# Side-chain substitutions in a helical minibinder against TusB

A tyrosine projects from a helix of the sulfurtransferase complex subunit TusB of Buchnera aphidicola, offering a binder both an aromatic ring and a hydroxyl group. The surface around it mixes nonpolar, polar and acidic side chains, and an 82-residue minibinder lies across this site on two helices. All structures and binding changes described here are predictions of a computational model rather than experimental observations.

The target sequence is: MLHILSNSPFKIDISVMFNMLSSQDGLIALQDGVLIALNNNFFISDLIKYSKNIYVLQEDVLIRGISDNISSKIKLINYCEFVTLTEKYNKFINW

The starting binder sequence is: SREELEKVEEEIKAQAAKIVDLLDDLRKEAKKVKKKVKKDDDEDSEEAKKARRIMRRMKNVRWILPLMARRLEYLRRLIAAA

Structure prediction before any mutation:
Amino acid sequence: MLHILSNSPFKIDISVMFNMLSSQDGLIALQDGVLIALNNNFFISDLIKYSKNIYVLQEDVLIRGISDNISSKIKLINYCEFVTLTEKYNKFINW
Amino acid sequence: SREELEKVEEEIKAQAAKIVDLLDDLRKEAKKVKKKVKKDDDEDSEEAKKARRIMRRMKNVRWILPLMARRLEYLRRLIAAA
Repeated sequence: MLHILSNSPFKIDISVMFNMLSSQDGLIALQDGVLIALNNNFFISDLIKYSKNIYVLQEDVLIRGISDNISSKIKLINYCEFVTLTEKYNKFINW
Repeated sequence: SREELEKVEEEIKAQAAKIVDLLDDLRKEAKKVKKKVKKDDDEDSEEAKKARRIMRRMKNVRWILPLMARRLEYLRRLIAAA
């Protein structure tokens, strides 16, 4: 299952997402969801604990001007790579 | 800054052009596979599996392109305000 986080992790009950995330799942953050990847928050350690397939959309990071603040443990991907990522999963869930 | 936002706009446009080309290629491939997968109806055949992969890829491209278009519209408003 691919989890698509488009809402800010500060505006939703993010613990629900973490409870549903398994090691086989992927997560891509886009739009306001890219805030989950900021170095200065505790979401990063929880994310890495649950899954190795954690991605952030590069274009949304650039639009927000936060490139320097993104954790180095998170993979940045562009829209073309996002298309390729969706091919690895049969089911998607939006947050 | 305005210049940074304009650079991001150009990057999204370039990515969208590549994804449109991919969609065009997938449409051509879908036509070829549709002609091969006729009355056989074997869901486990290699032709049927290929057809399902192509349809899934087209679905994902069709979903992501409108997302990019909305992101471009948002970005253009930010540039106009800068």

In the starting complex this tyrosine, Y79, meets binder residues I12 and I19 of helix 1 and M68 of helix 2. Binder W63 and I64 cover target I4, F82 and V83, while binder R57 and R71 form salt bridges with target E87 and D60, respectively. Each design alters the parent sequence, meaning the best binder up to that point, and is compared with it.

## Design 1: Q15->K/L75->I

Combining Q15->K in helix 1 with L75->I in helix 2 is predicted to weaken binding greatly. In the parent sequence, Q15 rests against target N78 and C80 and hydrogen bonds to the C80 backbone, while L75 contacts target I63. The altered binder cannot be placed reliably on the target, so there are no new contacts to interpret, and neither substitution can be blamed alone. The starting sequence is retained.

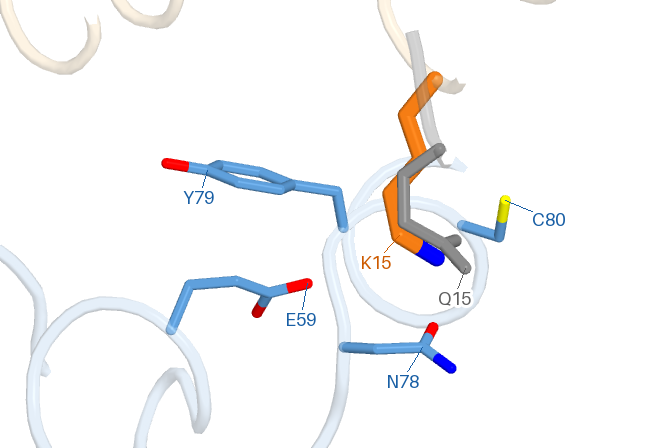
Q15->K near target E59, N78, Y79 and C80, with the old side chain in gray, the new one in orange and target residues in blue. Dashes in these pictures mark polar contacts in a single prediction; a bond that most other predictions lack is treated as absent in the text.

## Design 2: R70->E

R70->E, in helix 2, is computed to be favorable and enters the parent sequence. The arginine has no persistent partner on the target, whereas the glutamate just reaches target Q31. So faint a contact explains little, although a shorter side chain able to accept hydrogen bonds may suit the neighboring amide better.

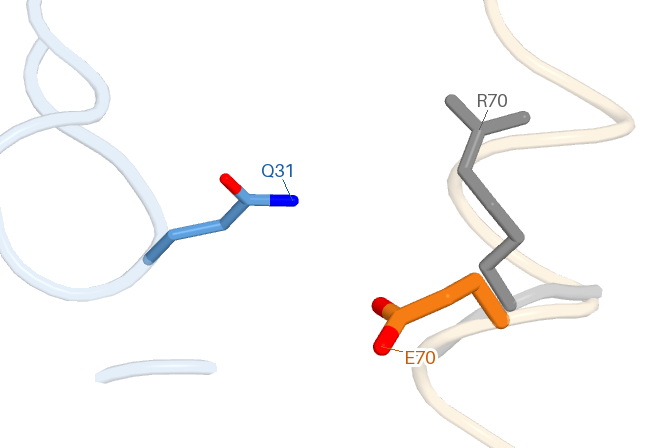
R70->E beside target Q31.

## Design 3: R71->D

With R71->D in helix 2, predicted affinity increases, and the substitution is carried forward. Charge alone would suggest the opposite, since the salt bridge to target D60 gives way to two acids close together. However, D71 lies against target I63 and hydrogen bonds to Y79. The tyrosine also gains a contact with binder I64 and a hydrogen bond to the backbone of binder L67, while losing its contact with binder I12. In addition, binder E70 now hydrogen bonds to target Q31. This network plausibly outweighs the lost ion pair.

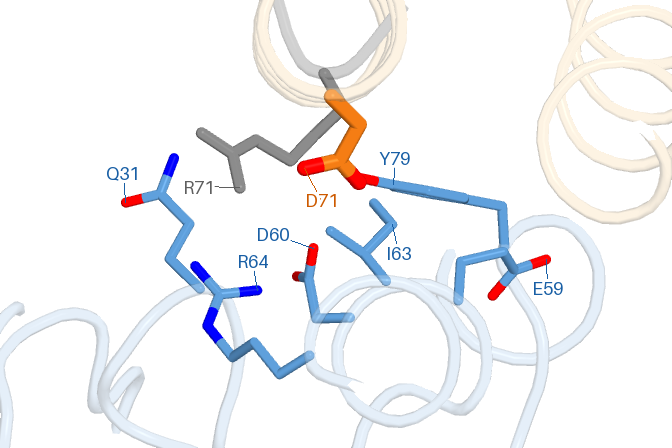
R71->D among target Q31, D60, I63, R64 and Y79.

## Design 4: L5->F

L5->F, early in helix 1, leaves predicted binding essentially unchanged and is not kept. Leucine and phenylalanine both merely graze target I63, so the position seems too peripheral for a larger side chain to add useful contact.

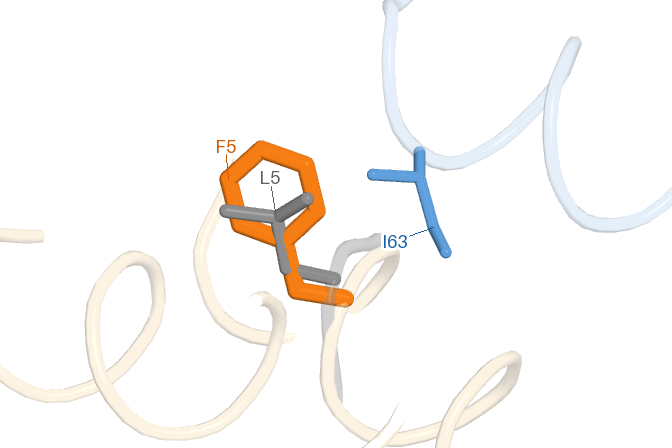
L5->F near target I63.

## Design 5: R56->K/R57->Y

The helix 2 pair R56->K/R57->Y scores far below the parent sequence and is discarded. R56 only brushes target N90, whereas K56 hydrogen bonds to it and to the backbone of target Y89. Y57 lies against target V83 and E87 but cannot reproduce the arginine's salt bridge to E87. Losing that charge pair is a plausible cause, though the two substitutions are not separated.

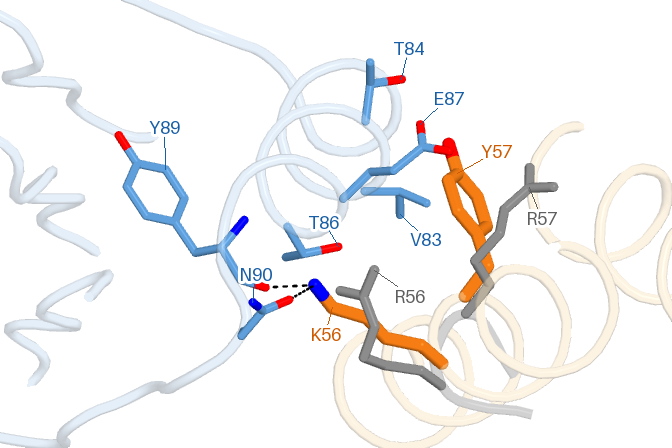
R56->K/R57->Y with target V83, E87, Y89 and N90.

## Design 6: I19->A/L75->E

I19->A in helix 1, together with L75->E in helix 2, comes out far behind in the prediction, and neither is adopted. I19 spans target Y79, C80 and V83, and alanine holds none of these contacts. E75 still meets target I63 but sets a charge against a nonpolar side chain. Either change could be costly, and new contacts from binder Q15 and L67 to Y79 do not compensate.

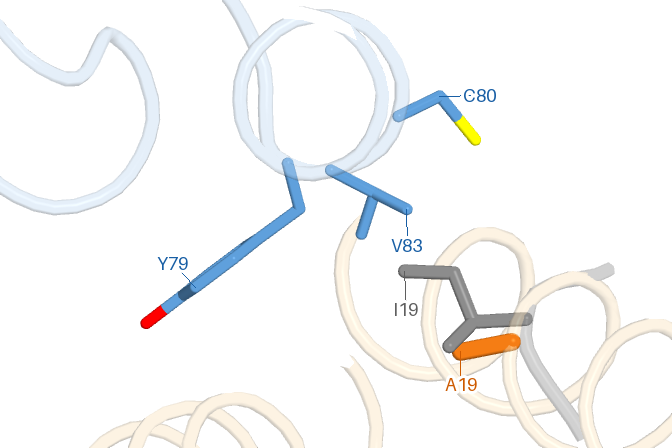
I19->A opposite target Y79, C80 and V83.

## Design 7: R57->L/D71->Y

Predicted affinity decreases sharply with R57->L/D71->Y in helix 2, so the parent sequence stands. L57 touches target E87 without a salt bridge. Y71 contacts target E59, D60 and I63 and hydrogen bonds to the E59 backbone in place of Y79. Although a few contacts appear elsewhere, binder I64 and L67 lose their links to Y79, and binder E70 loses its bond to target Q31. Both the missing ion pair and the disrupted network may contribute.

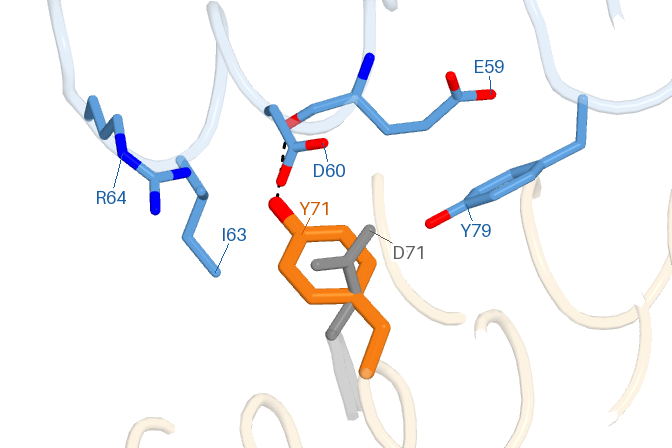
D71->Y among target E59, D60, I63, R64 and Y79.

## Design 8: L67->T

L67->T, in helix 2, is computed to be strongly unfavorable and is dropped. Threonine touches target Y79, but the backbone hydrogen bond from this position to the tyrosine disappears. Threonine branches close to the main chain and suits helices less well than leucine, so it may disturb the geometry that this bond requires.

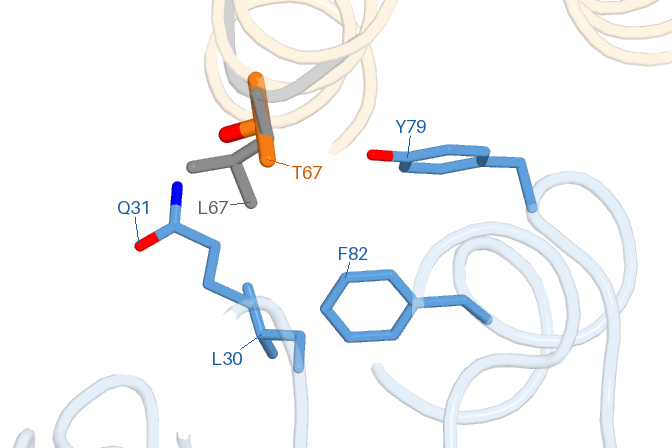
L67->T with target L30, Q31, Y79 and F82.

## Design 9: D71->S

D71->S, in helix 2, is predicted to weaken binding substantially, and aspartate stays. Serine removes the like-charge pairing with target D60 and hydrogen bonds to both D60 and Y79. Yet it gives up the contact with target I63, and Y79 loses both binder I64 and the backbone bond from binder L67. Of the four residues tried at position 71, only aspartate comes with those two interactions, which suggests that its value lies in how it seats helix 2 against the tyrosine.

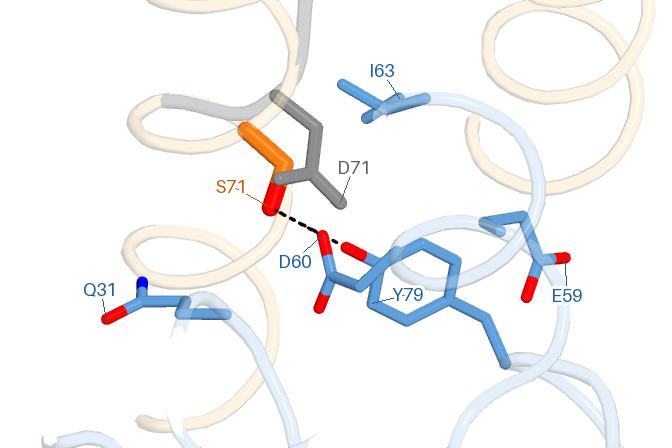
D71->S among target Q31, E59, D60, I63 and Y79.

## Design 10: Q15->S

Q15->S, in helix 1, scores about level with the parent sequence and is not retained. The glutamine's contacts with target N78 and C80, including its bond to the C80 backbone, are replaced by glancing approaches to target E59, Y79 and C80. That hydrogen bond apparently contributes little overall, perhaps because water can satisfy the same groups.

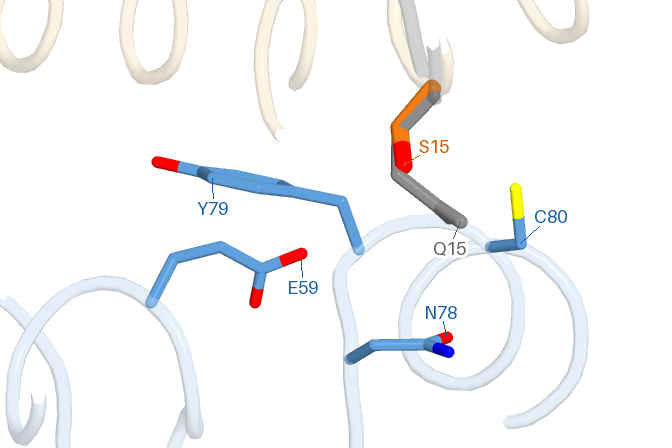
Q15->S near target E59, N78, Y79 and C80.

## Design 11: E70->Q

E70->Q, in helix 2, is computed to be neutral, and glutamate remains. Both side chains hydrogen bond to target Q31. The earlier gain at this position therefore probably reflects the removal of arginine or the fit of a polar group of this length, with no need for a negative charge.

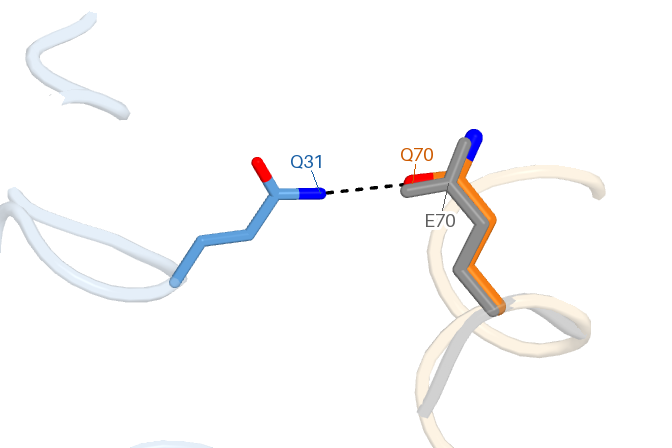
E70->Q beside target Q31.

## Design 12: L75->V

Predicted affinity holds steady with L75->V in helix 2, which is not taken forward. Valine preserves the leucine's contact with target I63, and binder I12 now reaches that residue too. A smaller nonpolar side chain seems sufficient here.

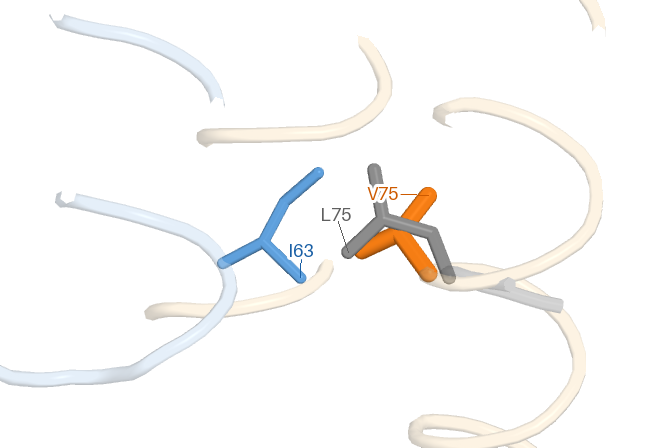
L75->V beside target I63.

## Design 13: L22->A/R56->S

L22->A in helix 1, paired with R56->S in helix 2, comes out well behind in the prediction and is rejected. L22 and R56 make only marginal contact with target V83 and N90, respectively. Their replacements make no lasting contact, while binder W63 gains one with target T86. These small changes do not explain so large a loss. Poorer packing within the binder or reduced positive charge near an acidic surface might be involved.

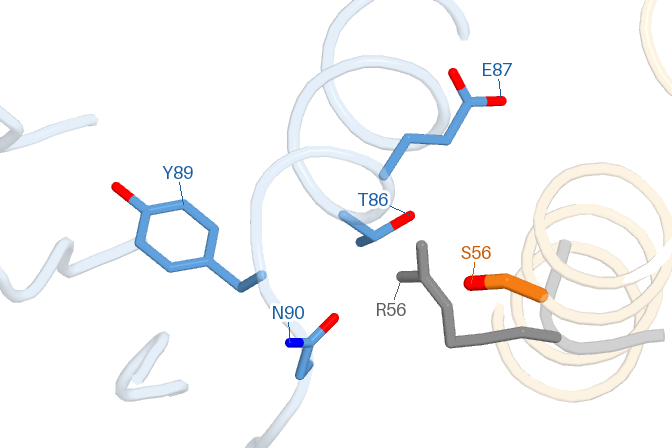
R56->S near target T86, E87, Y89 and N90.

## Design 14: K18->E

K18->E, in helix 1, makes no appreciable difference to predicted binding, and lysine is kept. Either residue lies against target C80, which suggests that the contact is indifferent to the terminal charge. Binder Q15 gains a hydrogen bond to target E59 without evident benefit.

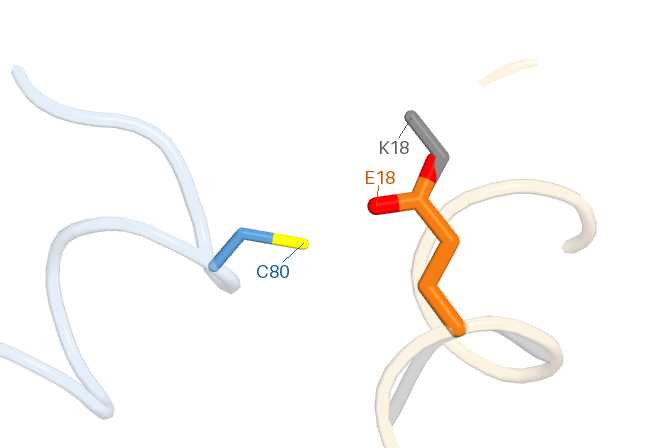
K18->E beside target C80.

## Design 15: M68->Y/E70->A

M68->Y/E70->A, in helix 2, is computed to be highly unfavorable and is set aside. Y68 keeps the methionine's contact with target Y79 and adds a backbone hydrogen bond to it, but A70 cannot bond to target Q31. Helix 1 also changes its contacts, gaining some with target I63 and V83 while Q15 and I19 lose hold of target C80. The bulky ring may shift the binder, although its effect cannot be separated from that of the lost bond to Q31.

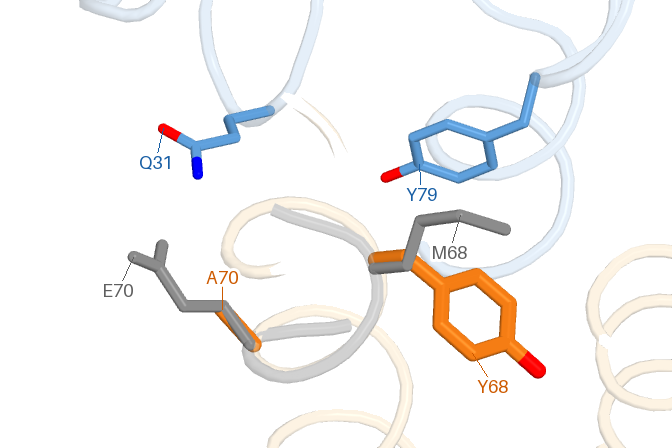
M68->Y/E70->A with target Q31 and Y79.

## Design 16: V61->F

V61->F, in helix 2, scores far below the parent sequence, which keeps its valine. Phenylalanine turns a slight touch on target V83 into a firm contact, and binder I12 and W63 gain contacts with target I63 and T86, respectively. Added contact does not account for the loss, but the ring may crowd the space between the binder helices and the target.

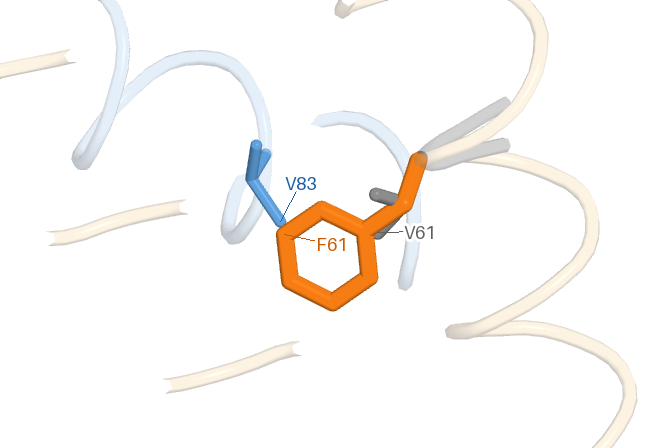
V61->F beside target V83.

## Design 17: E11->S/A51->Y

E11->S in helix 1, combined with A51->Y in helix 2, is predicted to strengthen binding, and both join the parent sequence. E11 sits close to the like-charged target E59, whereas serine is uncharged and has no stable target contact. Binder Q15 also gains a hydrogen bond to E59, though the same bond accompanies no gain in design 14. Relief of repulsion is a reasonable explanation. Position 51 engages the target with neither residue, but an indirect contribution from the new tyrosine cannot be excluded.

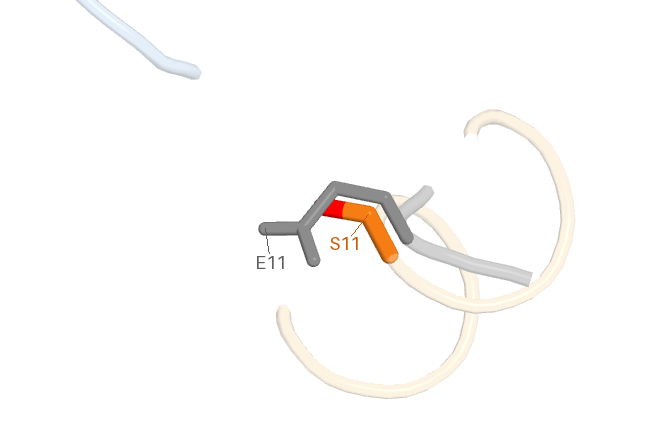
E11->S, with no target residue near enough to be drawn.

## Design 18: L75->V

L75->V, now made in helix 2 of the updated parent sequence, again comes out even in the prediction, and leucine stays. Both residues contact target I63, and this time binder V8 gains a contact there as well. The agreement across two backgrounds supports some tolerance of size at position 75.

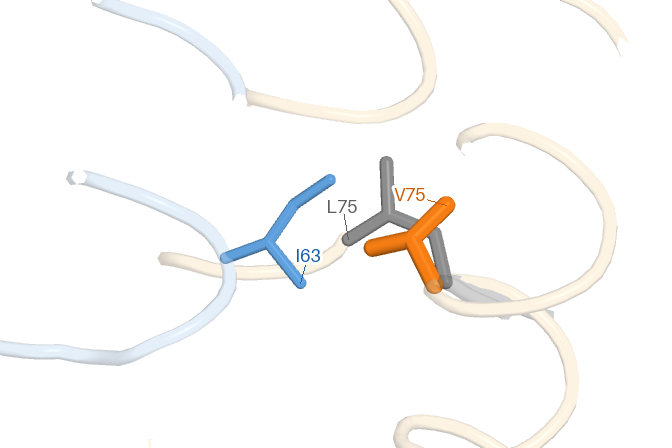
L75->V next to target I63.

## Design 19: N60->T

N60->T, in helix 2, leaves predicted affinity about where it was and is not adopted. Asparagine hydrogen bonds to target T86 and lies against both T86 and F92, while threonine keeps only the packing against T86. The lost interactions appear to be dispensable.

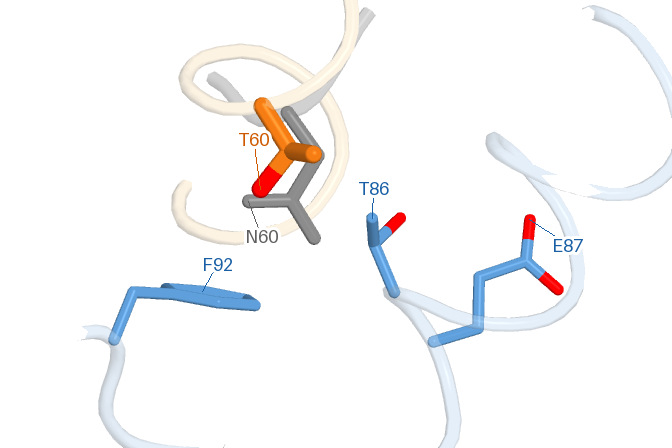
N60->T near target T86, E87 and F92.

## The resulting binder: E11->S/A51->Y/R70->E/R71->D

Design 17 is the best overall. It scores far above the starting binder, and its interface is predicted with confidence.

Its sequence is: SREELEKVEESIKAQAAKIVDLLDDLRKEAKKVKKKVKKDDDEDSEEAKKYRRIMRRMKNVRWILPLMAEDLEYLRRLIAAA

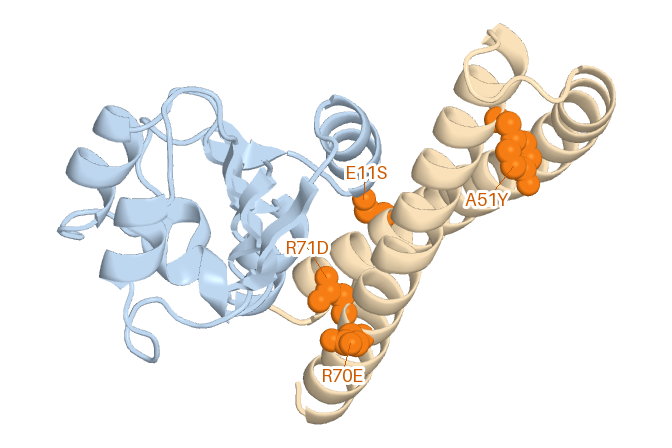
The whole final complex, with the target in pale blue, the binder in pale orange and the side chains of E11->S/A51->Y/R70->E/R71->D as orange spheres.

## What the predictions favor against TusB

The predictions favor a binder that encloses target Y79, with nonpolar I19, I64 and M68 against it and hydrogen bonds from D71 and the backbone of L67. The clearest evidence comes from single substitutions, in which aspartate outperforms arginine and serine at 71 despite the nearby target D60, and leucine outperforms threonine at 67. Binder position 70 suits glutamate or glutamine, either of which bonds to target Q31. Binder W63 covers target I4 and F82 in both the starting and final complexes, although neither it nor I64 is varied.

Paired substitutions suggest, less directly, keeping a substantial aliphatic side chain at 19, methionine at 68, arginine at 57 opposite target E87, and an uncharged residue at 11 near target E59. They also counsel caution in shortening binder L22 and R56 together. There is more freedom elsewhere in the binder, which tolerates phenylalanine at 5, serine at 15, glutamate at 18, threonine at 60 and valine at 75, though not the combination of lysine at 15 with isoleucine at 75. The predictions argue against an aromatic ring at 61, and every design placing one at 57, 68 or 71 also falls far behind. Above all, they disfavor trading away the hydrogen bonds around target Y79, even in return for new contacts elsewhere.